The target is an HTH luxR-type domain-containing protein from the PVC group.

Target sequence: MKQRVLLQVGESSDGEVPPDLTLLSNRELEVFQLIGRGRQTREIADSLNLSVKTIETYRGNIKAKLKLDTSTDLICRAVRWAVEQGLQ

Starting minibinder sequence: SNEKLRELLKIISASSRNAIREIAEKYKKGDRSEESKEKAEEAIRKVMRNFIELYPLALRKLREEEQ

Structure prediction before any mutation:
Amino acid sequence: MKQRVLLQVGESSDGEVPPDLTLLSNRELEVFQLIGRGRQTREIADSLNLSVKTIETYRGNIKAKLKLDTSTDLICRAVRWAVEQGLQ
Amino acid sequence: SNEKLRELLKIISASSRNAIREIAEKYKKGDRSEESKEKAEEAIRKVMRNFIELYPLALRKLREEEQ
């Protein structure tokens, strides 16, 4: 079962969930949310018990899926989502 | 409430610093040419523009949560 879908699906029927975020896997969404809370790659790796290299791979996949060109674009997009959600 | 707003403002500040740090590290690890310096400076300006827009949004969330 995909945790990501359960956390968001029931309450955004009015079109509040950005469609591109539905493209992220559960792990990708976790990484994206931690970036949006101001966590550095090393901190994310430690909290998920993964290597830094693995987190960089997830960041690359997220950028591709969201059509973001740079690491800066990724960070900015993730923080904007966190602000829009009020840190849910 | 005010605690949630304070947390949002901290996240915006920390995230902008993280983005600038990544730009600076990329510049330091590269050839440090004038072209690379100009690219890093433009990237930093982009960070500042993008994150400046988030402060009014965070303040609006505070007003919404008061009532």

All structures here are predicted, and each reported effect rests on a computed interface score, not a measurement.

Q: What does I11T/E22P do to the starting binder?

A: The mutant is far less likely to bind, by the model, and is discarded. Binder I11 originally lies against target R37 and L87, while binder E22 forms a salt bridge with target R59 and a hydrogen bond with S71. The mutant cannot be placed reliably. Proline may disrupt the first helix, but threonine could also contribute.

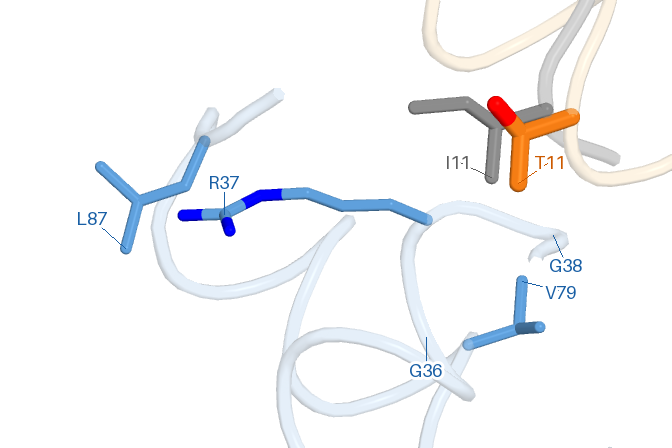
I11T near target R37 and L87, with the old side chain gray, the new one orange and target residues blue. Throughout, dashed lines are the polar contacts of just the one model drawn; only those that persist from model to model count as bonds in the text.

Q: How does I12P/K46L compare with the start?

A: It is far inferior by the score. The replacements remove an isoleucine touching target V83 and a lysine paired with target D73. No dependable pose emerges, so a distorted helix and a missing charge pair are only possible causes.

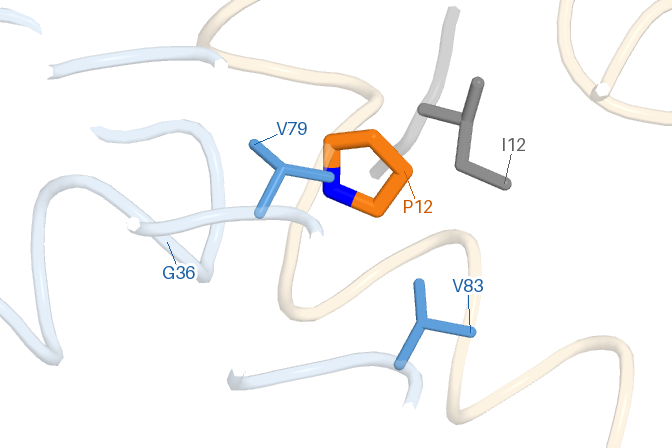
I12P, overlaid on the earlier design's pose, near target G36, V79 and V83.

Q: What happens with S15I/N18Y?

A: By the model, binding is far less likely, and the start remains the incumbent. Binder S15 grazes target I35, G38, I75 and V79, and binder N18 hydrogen-bonds to the target's G38 backbone and touches Q40. Larger side chains may not fit so near the backbone, though the mutant's placement is too uncertain to tell.

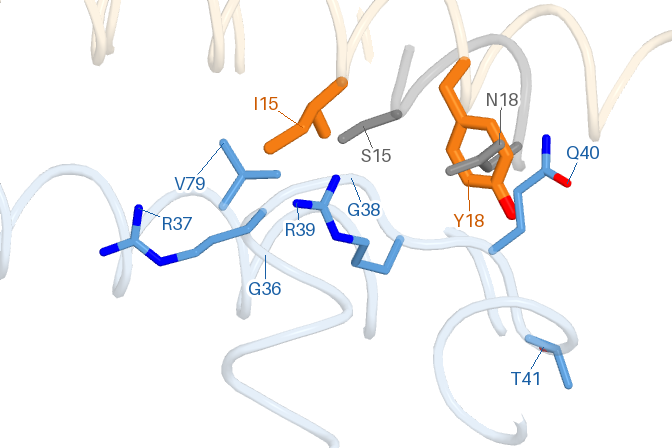
S15I/N18Y near target G38, Q40 and V79.

Q: What is the effect of L57I?

A: It is superior by the score and becomes the incumbent. In the binder's second helix, leucine rests on target V83, whereas isoleucine only brushes L87. The binder shifts, and its S15 gains hydrogen bonds to the target's G36 and G38 backbone while its E22 loses target R59. The benefit probably comes from this repositioning.

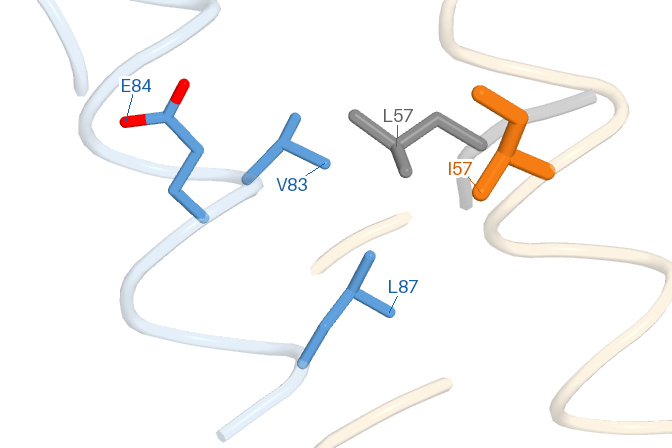
L57I near target V83, E84 and L87.

Q: How does the incumbent respond to I11V?

A: It becomes less likely to bind, by the model, so isoleucine stays. Valine keeps the contact with target R37 and adds L87, but the pose moves and binder S15 loses its bonds to the target backbone. In this setting, that loss may outweigh the new packing.

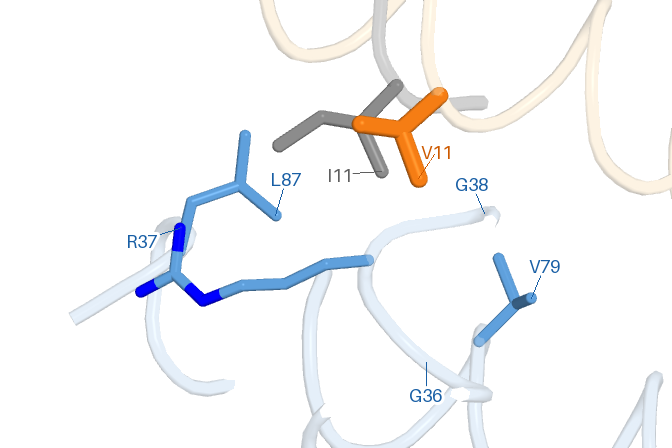
I11V near target R37 and L87.

Q: What does K46Y bring?

A: The mutant is inferior by the score and is dropped. Both side chains touch target T72, but tyrosine turns the salt bridge with target D73 into a hydrogen bond. That acidic residue plausibly prefers a positive partner, although the binder also shifts and loses the hydrogen bonds from its S15.

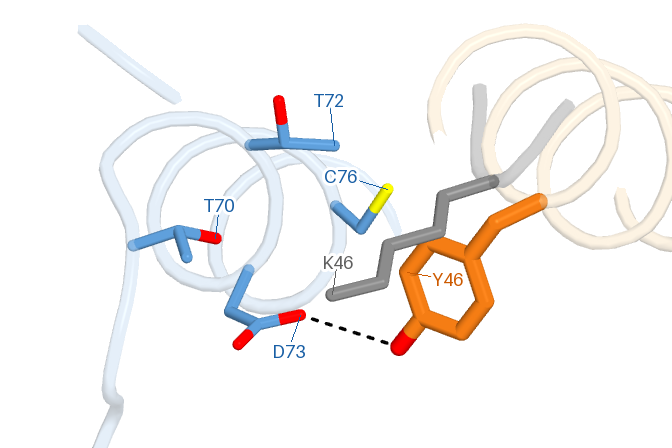
K46Y near target T72 and D73.

Q: How does S15A fare?

A: By the model, it is less likely to bind, and serine is retained. Alanine has no hydroxyl to bond with the target's G36 and G38 backbone, and only skims G38, I75 and V79. The binder moves, suggesting that serine helps hold this particular pose.

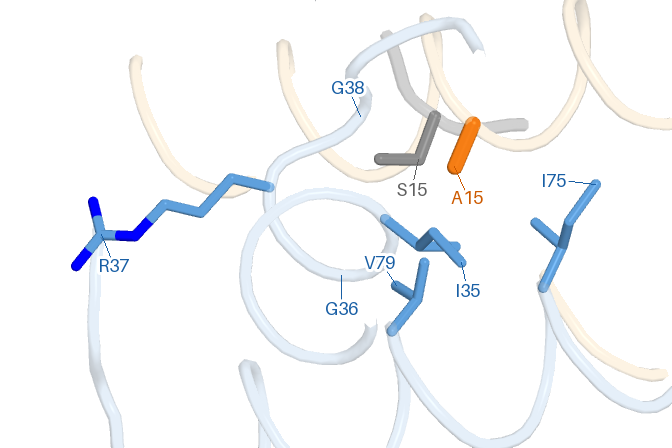
S15A near target G36, G38, I75 and V79.

Q: What comes of A43T/K46N?

A: The pair is far inferior by the score and is not kept. Binder A43 sits against target T72, which threonine hardly reaches. Binder K46 engages target T72 and D73, whereas the shorter, neutral asparagine finds no lasting partner. Losing the charge pair may matter, but its effect cannot be separated from A43T or the accompanying change of pose.

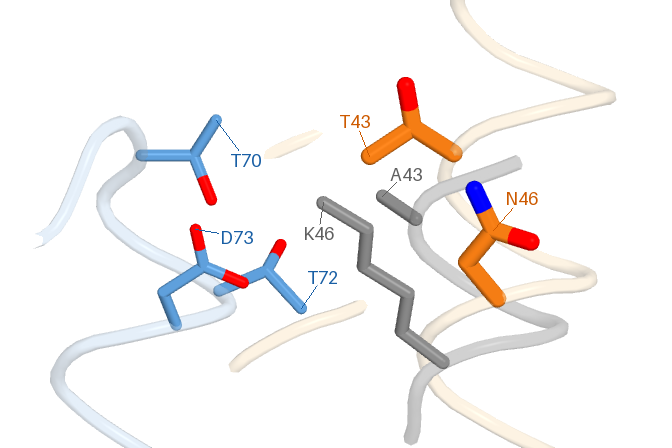
A43T/K46N near target T70, T72 and D73.

Q: What about L8M/N50W?

A: Binding is far less likely, by the model, so the incumbent stands. Methionine keeps leucine's contacts with target G86 and L87 but loses V83. Tryptophan spreads over target T72, D73 and C76, where asparagine meets just C76. Its bulk may help displace the binder, whose S15 bonds disappear, though neither replacement is tested alone.

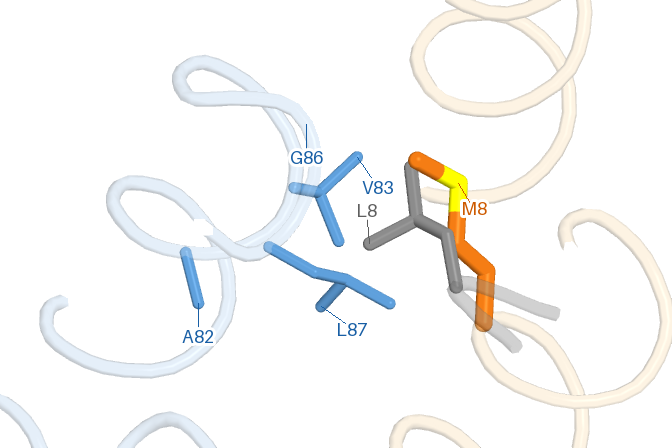
L8M near target V83, G86 and L87.

Q: Where does I12A/E53S land?

A: It is far inferior by the score and is set aside. In the incumbent, binder I12 leans on target V83, and binder E53 forms a salt bridge with target R80. Giving up both nonpolar bulk and charge may be too costly, but there is no trustworthy pose to inspect.

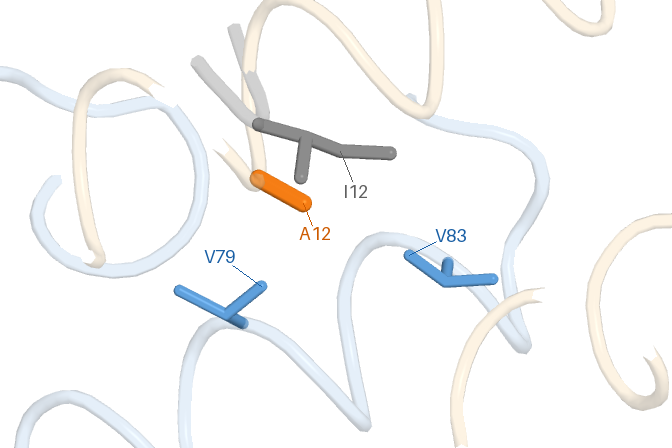
I12A near target V79 and V83.

Q: What follows from L8Y/N50Q?

A: This mutant is more likely to bind, by the model, and takes over as incumbent. Tyrosine keeps leucine's packing against target V83 and L87, though not G86. Glutamine trades asparagine's contact with target C76 for glancing ones with T72, D73 and C76. As the binder resettles, its E7 pairs with target R37 and its R21 hydrogen-bonds to target Q40. These links may compensate as binder S15 loses its bonds and binder I12 leaves target V83.

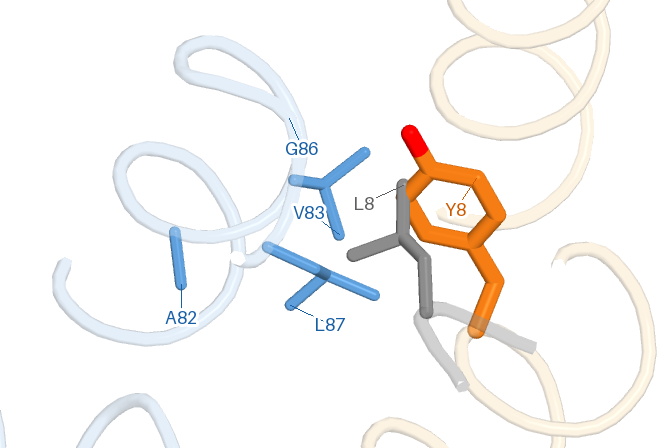
L8Y near target V83, G86 and L87.

Q: How does V47I turn out?

A: By the score it is far inferior, and valine stays. Either residue touches target T72, so the local contact explains little. Elsewhere, binder N18, R21 and E22 lose their polar links to target G38, Q40 and R59, respectively. Perhaps the extra carbon subtly disturbs how the first helix sits.

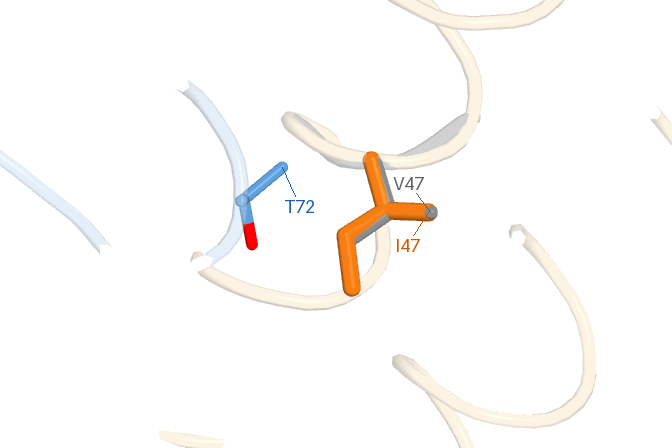
V47I beside target T72.

Q: What does Y8I/R21L change?

A: It makes binding less likely, by the model, and is not carried forward. Isoleucine touches target L87 but, unlike tyrosine, misses V83. Leucine cannot make arginine's hydrogen bond to target Q40, although binder N18 picks up that partner. Either loss could be responsible.

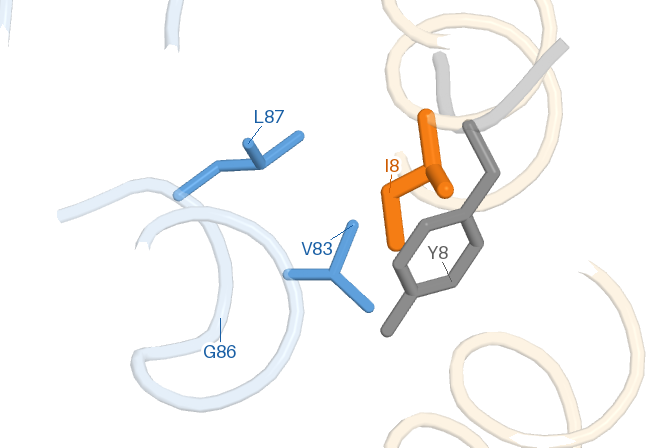
Y8I near target V83, G86 and L87.

Q: What does S15A do in the present incumbent?

A: Here it is superior by the score and is adopted. Serine no longer bonds to the target backbone, and both residues only graze target G38, I75 and V79. The contacts offer no clear explanation. With the hydroxyl unused, alanine's preference for helices and nonpolar surroundings may tip the balance, which would explain why the same replacement fares differently in the earlier pose.

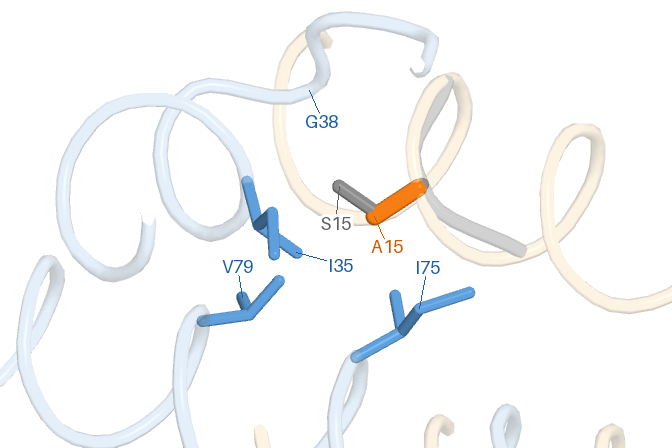
S15A near target I35, G38, I75 and V79.

Q: What is the result of F51L?

A: The mutant is far less likely to bind, by the model, so phenylalanine remains. Its ring spans target I75 and C76, while leucine reaches only C76. Binder L54, I57 and K61 also lose contacts, suggesting that the ring helps seat the second helix.

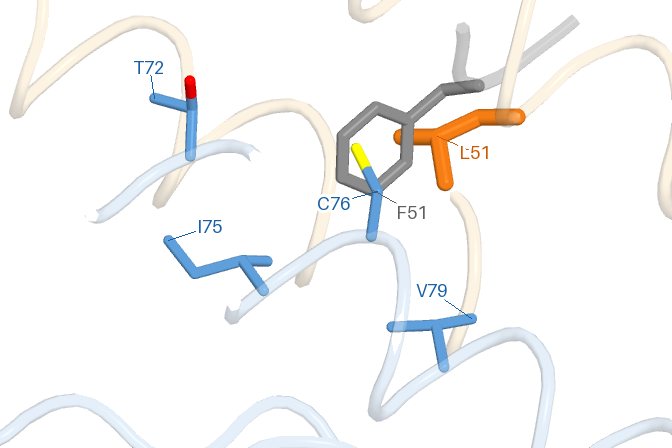
F51L near target I75, C76 and V79.

Q: How does I11V/I57L compare with the incumbent?

A: It is superior by the score, and both replacements are kept. Valine at binder position 11 preserves the contacts with target R37 and L87. Leucine at 57 keeps target R80 and adds V83, while binder Y8 gains target G86 and binder K61 gains target V83. This fuller packing may explain the result, but neither replacement can take sole credit.

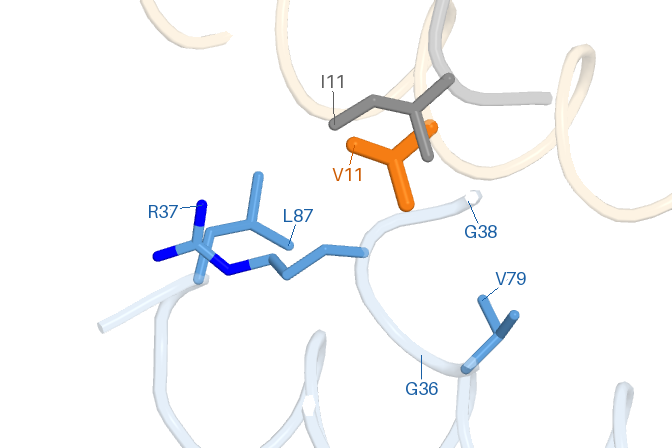
I11V near target R37, V79 and L87.

That mutant is the best design overall and, by the model, far more likely to bind than the start. With position 57 back to leucine, it carries L8Y/I11V/S15A/N50Q.

Final sequence: SNEKLREYLKVISAASRNAIREIAEKYKKGDRSEESKEKAEEAIRKVMRQFIELYPLALRKLREEEQ

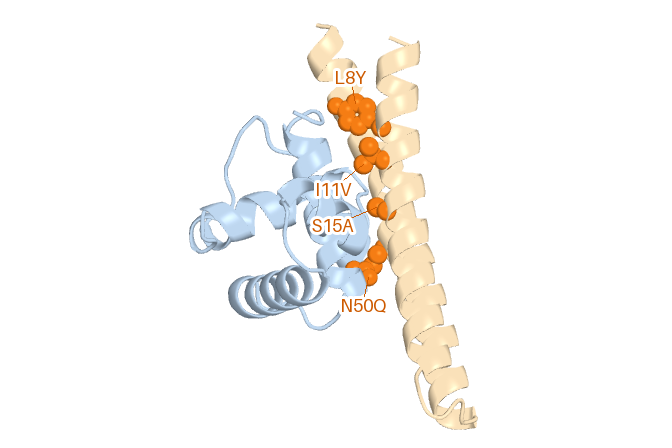
The final complex, with the target pale blue, the binder pale orange and side chains that differ from the start as orange spheres.

The predictions favor a binder that covers the target's nonpolar surface with two helices. On the first, binder Y8 spans target V83, G86 and L87, and a branched nonpolar residue at 11 meets target R37 and L87. On the second, a compact V47 suits target T72, an aromatic F51 covers target I75 and C76, and leucines at 54 and 57 together cover target C76, V79, R80 and V83.

Around this packing, the favored design has complementary charges: binder E7, E22 and K46 face target R37, R59 and D73, respectively. Binder R21 and Q50 hydrogen-bond to target Q40 and D73, and binder K4, N18 and K61 bond to the target backbone. Binder position 15 does best small, as serine when its hydroxyl has partners and as alanine otherwise.

The predictions disfavor enlarging binder V47, shrinking F51 or removing the charge of K46. Prolines in the first helix, and bulky residues at 15, 18 or 50, also look unfavorable, though that evidence comes only from paired replacements. Because the modelled pose can move, a replacement's effect in one design may not hold in another.